Engineer: The target is a cupin type-2 domain-containing protein from Halothiobacillus diazotrophicus: MPDRQSYLNHRMEAETIDHGNGIIERCLMVPERHAITHCRLTELVIEPDRIANWPEGATDSERIWHVIDGAGLMTRDTDQFAIVPGDVIHIARGIAHQVHSRGQRPLQLLCVTCPTGDQPAAPSASSPN
The starting design is a 66-residue minibinder: MEAIERALARMEPEDAETLRRFVATGDWTASEVAHLLRRAAGPGMGPDELIDFVEDVLAVLRRPRQ

Modelled complex:
Amino acid sequence: MPDRQSYLNHRMEAETIDHGNGIIERCLMVPERHAITHCRLTELVIEPDRIANWPEGATDSERIWHVIDGAGLMTRDTDQFAIVPGDVIHIARGIAHQVHSRGQRPLQLLCVTCPTGDQPAAPSASSPN
Amino acid sequence: MEAIERALARMEPEDAETLRRFVATGDWTASEVAHLLRRAAGPGMGPDELIDFVEDVLAVLRRPRQ
Repeated sequence: MPDRQSYLNHRMEAETIDHGNGIIERCLMVPERHAITHCRLTELVIEPDRIANWPEGATDSERIWHVIDGAGLMTRDTDQFAIVPGDVIHIARGIAHQVHSRGQRPLQLLCVTCPTGDQPAAPSASSPN
Repeated sequence: MEAIERALARMEPEDAETLRRFVATGDWTASEVAHLLRRAAGPGMGPDELIDFVEDVLAVLRRPRQ
């Protein structure tokens, strides 16, 4: 029988990565520790007034953000908009994005990161024969 | 109470009544709050105003009960 910890992680026990500058990431379900194989599920918590920034996007992955709590001003590529609880945002591979956590509450995001199915032409990631 | 007055001032009467019911009863879900926030925001609320509005609503709903 599979070990329960490979498919169940209690949030308070999740491995935490401190990125600095008030940005914390919890590894909720990740291939290095869990049974998941195609995606990563993390929680991103951004303290008030802090900015999380990915100027080149996620190089080999696409992302989905789901806002759990708080509010932010997001810039996705050239588009800028507020994100609030309940919002879901798709971020295609390589798309620059940032979010400014606004207000007095931390911005709390559920983040799904999935490797792209085929490797991109630039850089070429064609499977060898 | 300042946050609640600001939040209610931005709402149409039916949305304001929904928020008052959430506060009075404590009976709400994250989905219901998300729906209320987007419905009450309307098309004329810019990003900064929307963020302020959301912060006021969340502050009101997350207060300890007396």
How does it sit on the target?

Analyst: The prediction cannot place it with confidence. Every structure and every effect on binding discussed here comes from computation, not from experiment.

Engineer: What does V54F do, in the binder's fourth helix?

Analyst: This mutant is predicted to bind far better and becomes the working design. The binder now has a defined position, with Phe54 resting against the target's Ala71, Val84 and Pro85. The larger ring plausibly anchors it by covering that nonpolar patch.

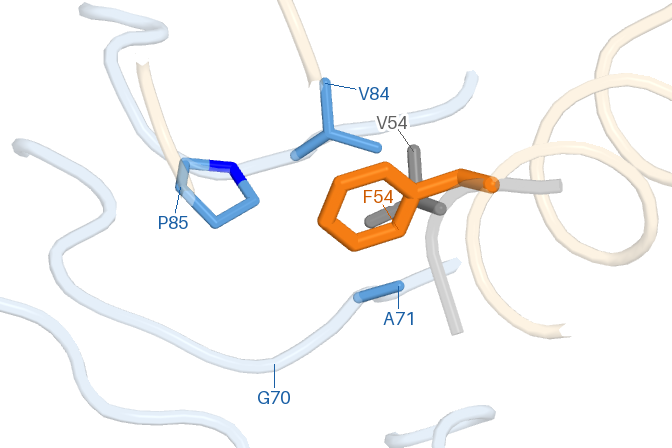
V54F beside target Gly70, Ala71, Val84 and Pro85, with the old side chain gray, the new one orange and target residues blue. The close-ups each come from a single predicted structure, whose polar contacts are dashed; a bond that most other predictions lack is treated as absent in the text.

Engineer: And S31A+D48E, in helices 3 and 4?

Analyst: The pair ranks higher, and both changes carry forward. Ala31 lies against the target's Pro85, as serine did. Glu48 keeps the aspartate's salt bridge to target Arg102 and, being one carbon longer, also reaches Leu73. That extra packing may help, but neither change is tested alone.

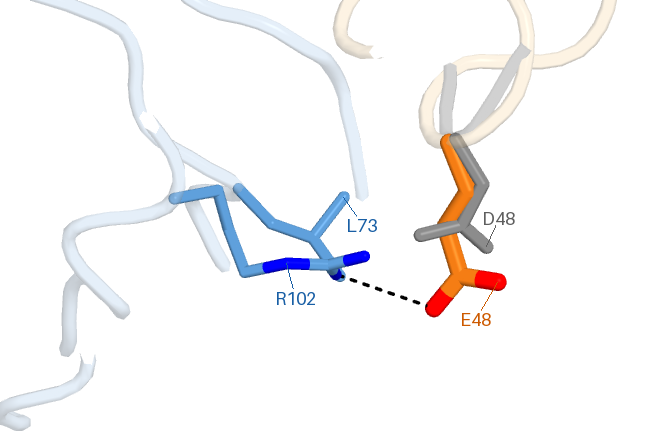
D48E with target Leu73 and Arg102.

Engineer: What about T29E+A30D+F54V?

Analyst: It comes out far behind in the prediction, with no reliable placement. Loop residue Thr29 had no lasting target contact, but Ala30 met the target's Pro85 and Phe54 covered the nonpolar patch. Adding charge beside Pro85 and removing the ring are both possible causes.

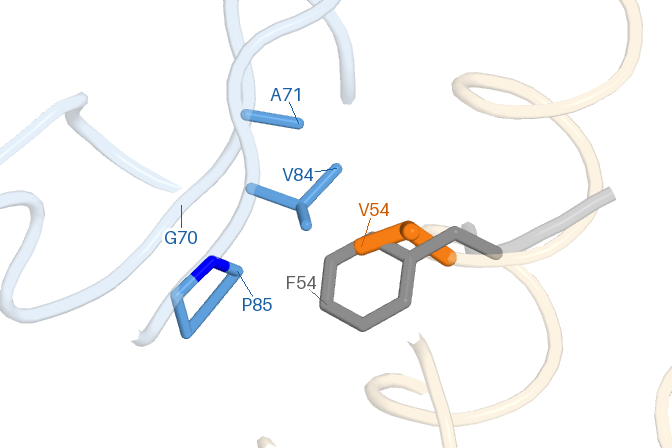
F54V with target Gly70, Ala71, Val84 and Pro85.

Engineer: Suppose F54V comes in different company, as E12T+F54V+L61M?

Analyst: That is predicted to stabilize the complex, and it becomes the working design. Val54 retains only the contact with target Val84, and Ala31 eases away from Pro85. However, binder Leu50 now meets target Ala82, and Glu55 meets Ala71.

Neither position 12, in a loop, nor 61, in helix 4, holds the target before or after, so their contacts don't explain the gain. Evidently the ring is dispensable in this setting.

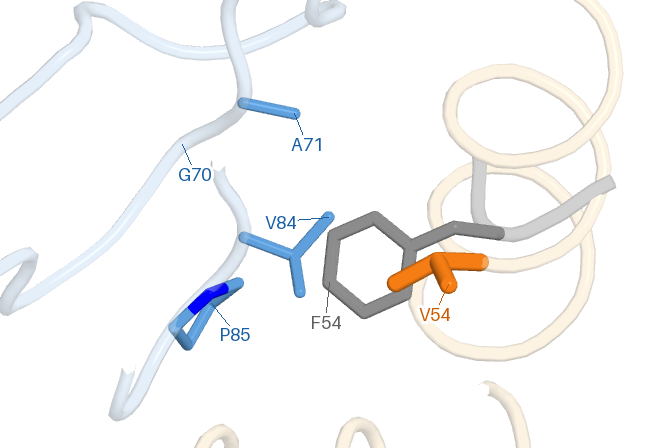
F54V in this mutant, with target Gly70, Ala71, Val84 and Pro85.

Engineer: How does A31M+R38E+L50M fare?

Analyst: Predicted binding is far worse, and the binder's position becomes uncertain. Arg38, in helix 3, formed a salt bridge with the target's Asp87, so glutamate would replace attraction with repulsion. That is a likely cause, though Met31 also adds bulk where alanine grazed Pro85 and Gly86, and Met50 replaces a leucine seated against Ala82.

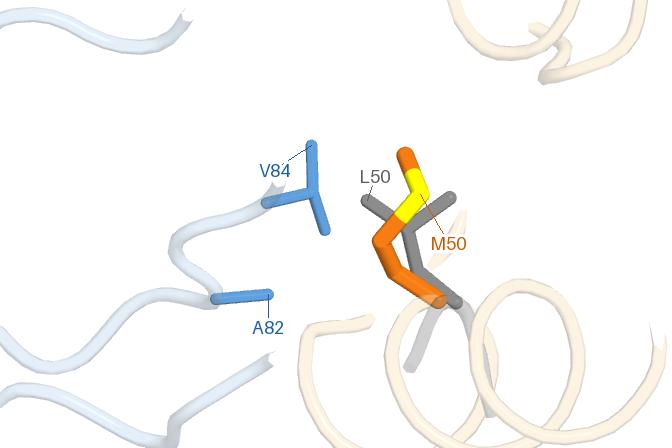
L50M with target Ala82 and Val84.

Engineer: What happens with A30D+A31S+M61L?

Analyst: The mutant ranks far lower and cannot be placed confidently. Two alanines facing the target's Pro85 turn polar, which may suit its hydrocarbon ring poorly. Met61 had no persistent target contact, and its part is unclear from this mutant.

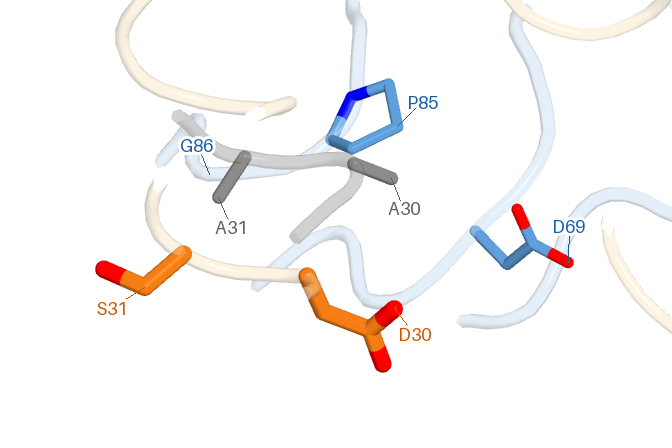
A30D and A31S with target Asp69, Pro85 and Gly86.

Engineer: Toward the end of helix 4, what does D56N+R62I do?

Analyst: It is predicted to destabilize the complex greatly. Arg62 paired with the target's Asp69 while lying against the like-charged Arg105. Ile62 still touches Arg105 but cannot form the salt bridge, and Asn56 loses the aspartate's faint contact with Gln104. Binder Glu55 gains a salt bridge to Arg105, apparently too little to compensate. The lost Asp69 pairing is the likelier cause.

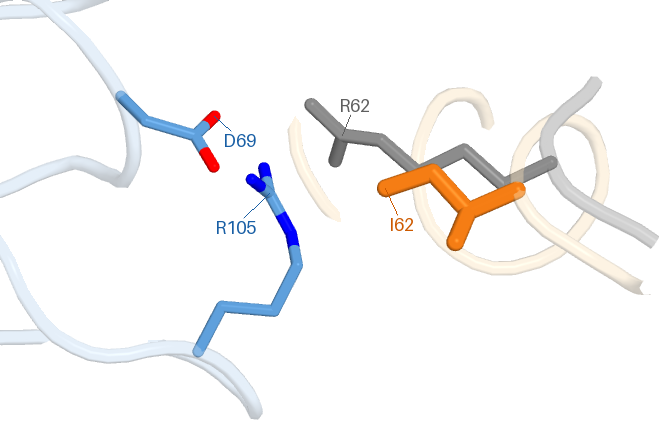
R62I with target Asp69 and Arg105.

Engineer: And V54A by itself?

Analyst: Alanine comes out behind in the prediction. Valine reached the target's Val84, while a lone methyl group makes no stable contact. Position 54 seems to need enough nonpolar bulk to span that gap.

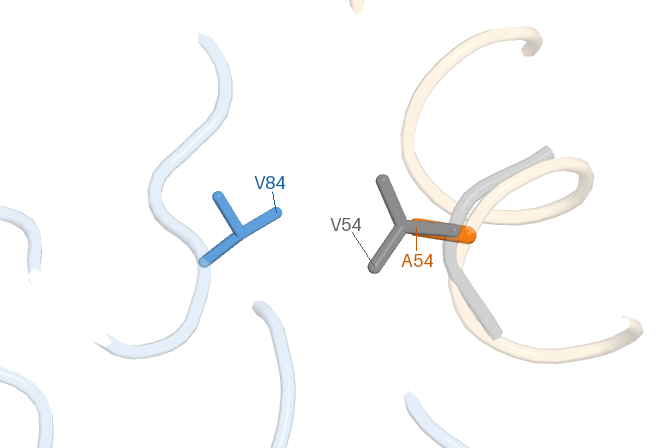
V54A with target Val84.

Engineer: What about A30D+A31S, keeping Met61?

Analyst: This is predicted to bind far worse, again without a trustworthy placement, so the earlier loss did not require M61L. Ser31 sat against the target's Pro85 in an earlier working design, which casts more suspicion on Asp30. Burying a carboxylate against proline would cost it favorable contacts with water.

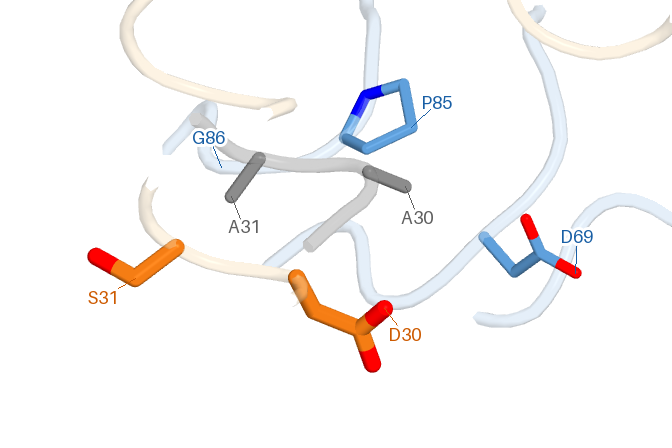
A30D and A31S in this mutant, with target Asp69, Pro85 and Gly86.

Engineer: How does E5D+A9E+A30D compare?

Analyst: It ranks far lower, with the binder's position unresolved. Glu5 and Ala9, in helix 1, had no sustained contact with the target, whereas Ala30 met Pro85. All the mutants carrying Asp30 lose their placement, which implicates it, although it never appears alone.

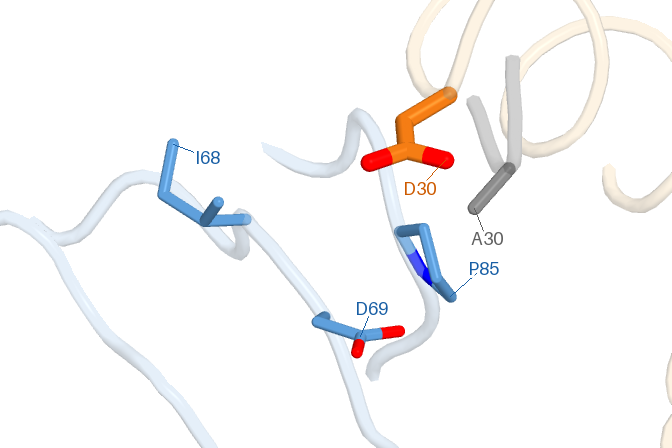
A30D laid onto the earlier design's pose, with target Ile68, Asp69 and Pro85.

Engineer: And A30V+P47S?

Analyst: The prediction puts it behind the working design. Val30 keeps alanine's contact with the target's Pro85. In helix 4, Pro47 lay against target Leu73, Phe81 and Ala82; serine keeps the last two and hydrogen-bonds to the Ala82 backbone, but loses Leu73.

Binder Glu48 and Leu50 also let go of Leu73 and Ala82, respectively, while Glu55 packs against target Gln104 and Asp56 hydrogen-bonds to it. The new bonds seem not to repay the lost nonpolar packing, though Val30 may share the cost.

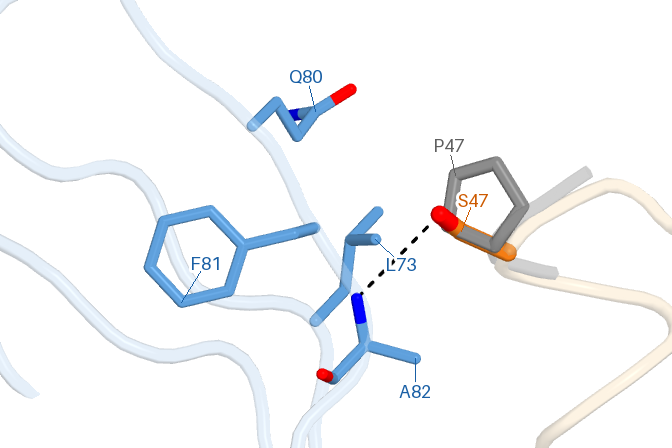
P47S with target Leu73, Gln80, Phe81 and Ala82.

Engineer: What does A3V do in helix 1?

Analyst: Predicted binding is essentially unchanged, so the working design keeps Ala3. Neither side chain makes a lasting contact with the target.

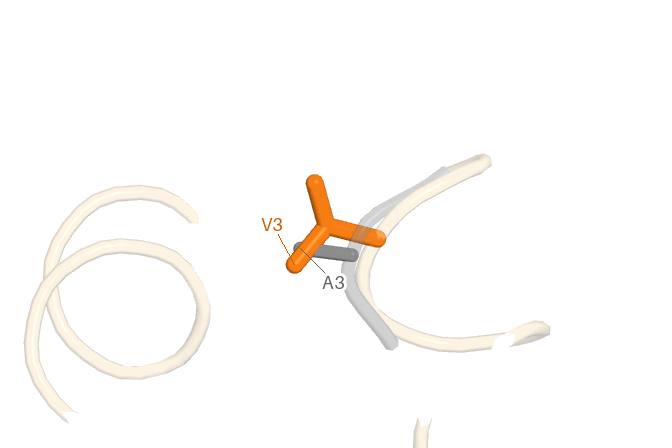
A3V, with no target residue close enough to be drawn.

Engineer: And P47G+L58M, both in helix 4?

Analyst: Together they are predicted to destabilize the complex. Glycine only brushes the target's Leu73 and Ala82 and loses Phe81, while Met58 gives up leucine's light touch on Pro85. As with serine, removing the proline ring thins the packing, though this change is not isolated either.

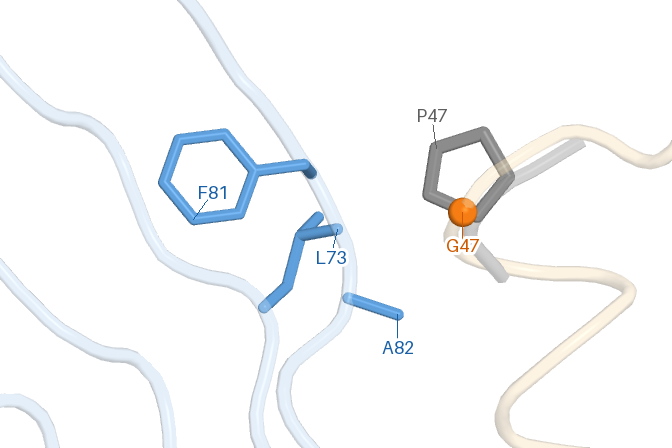
P47G with target Leu73, Phe81 and Ala82.

Engineer: What about E55F?

Analyst: Phenylalanine is predicted to bind worse. Glu55 lay against the target's Ala71 and Gly103 and hydrogen-bonded to the backbone of Gln104. The ring keeps Gly103 and reaches Arg105, but loses Ala71 and cannot make that bond. This target loop appears to prefer a polar partner.

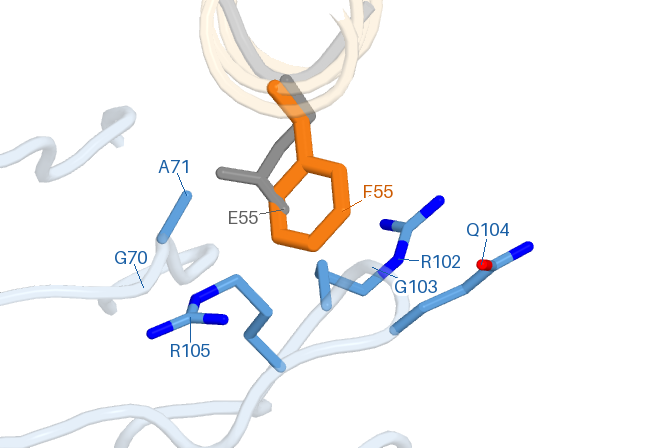
E55F with target Gly70, Ala71, Arg102, Gly103, Gln104 and Arg105.

Engineer: How does A34E+I51M do?

Analyst: It falls far behind in the prediction and has no dependable placement. Ala34, in helix 3, fitted against the target's Val84 and Pro85, an awkward place for a larger, charged group. Ile51, in helix 4, nestled among target Ala71, Gly72, Leu73, Ala82 and Arg102, where flexible methionine may fit less well. Either change could be responsible.

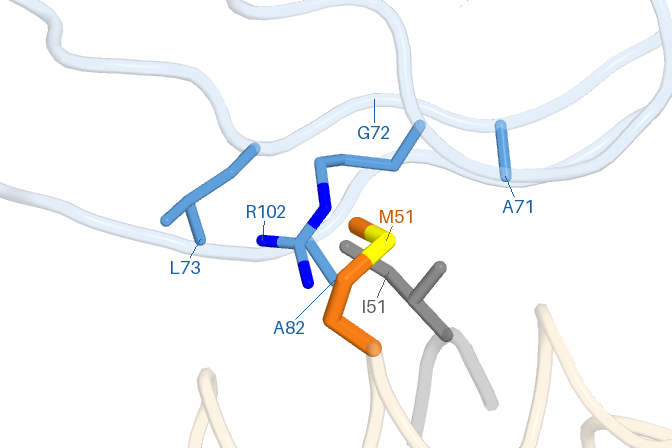
I51M with target Ala71, Gly72, Leu73, Ala82 and Arg102.

Engineer: And H35Y, in helix 3?

Analyst: It ranks about level, and His35 stays. Although it neighbors the binder's Ala34, neither histidine nor tyrosine engages the target consistently.

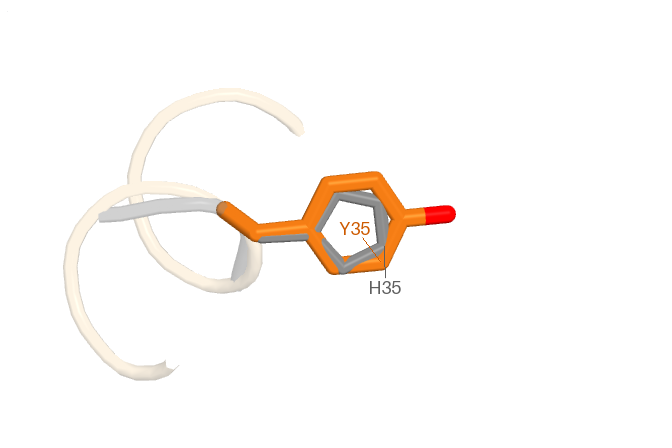
H35Y, with no target residue close enough to be drawn.

Engineer: Which design is best overall?

Analyst: The one carrying E12T+S31A+D48E+L61M, with position 54 back at valine. It is predicted to bind far better than the start, with a confidently modelled interface. Its sequence is: MEAIERALARMTPEDAETLRRFVATGDWTAAEVAHLLRRAAGPGMGPEELIDFVEDVLAVMRRPRQ

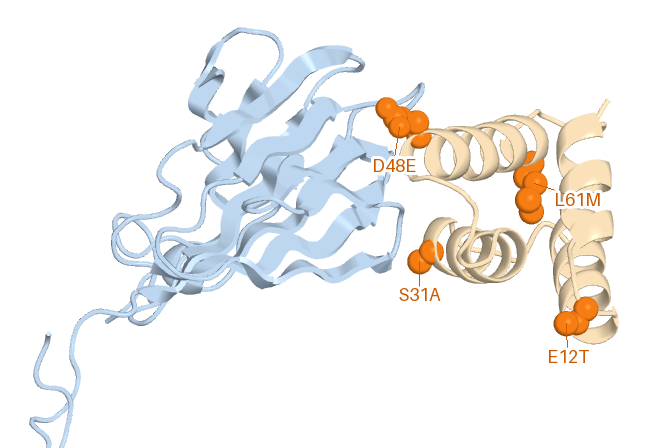
The whole final complex, with the target pale blue, the binder pale orange and side chains that differ from the start as orange spheres.

Engineer: What does this target want from a binder?

Analyst: The predictions favor close nonpolar packing from two helices. In helix 3, small Ala30 and Ala34 meet the target's Pro85, with Ala34 also on Val84. In helix 4, Pro47, Glu48, Leu50 and Ile51 cover the strand surface around target Leu73 and Ala82, and position 54 needs enough bulk to reach Val84.

Around that core, they favor matched polar partners: binder Arg38 for target Asp87, Arg62 for Asp69, and Glu55 for the Gln104 backbone.

They disfavor alanine at 54 and phenylalanine at 55. On the less certain evidence of combined changes, they also disfavor acids at 30 or 34, replacing Pro47, and giving up either arginine.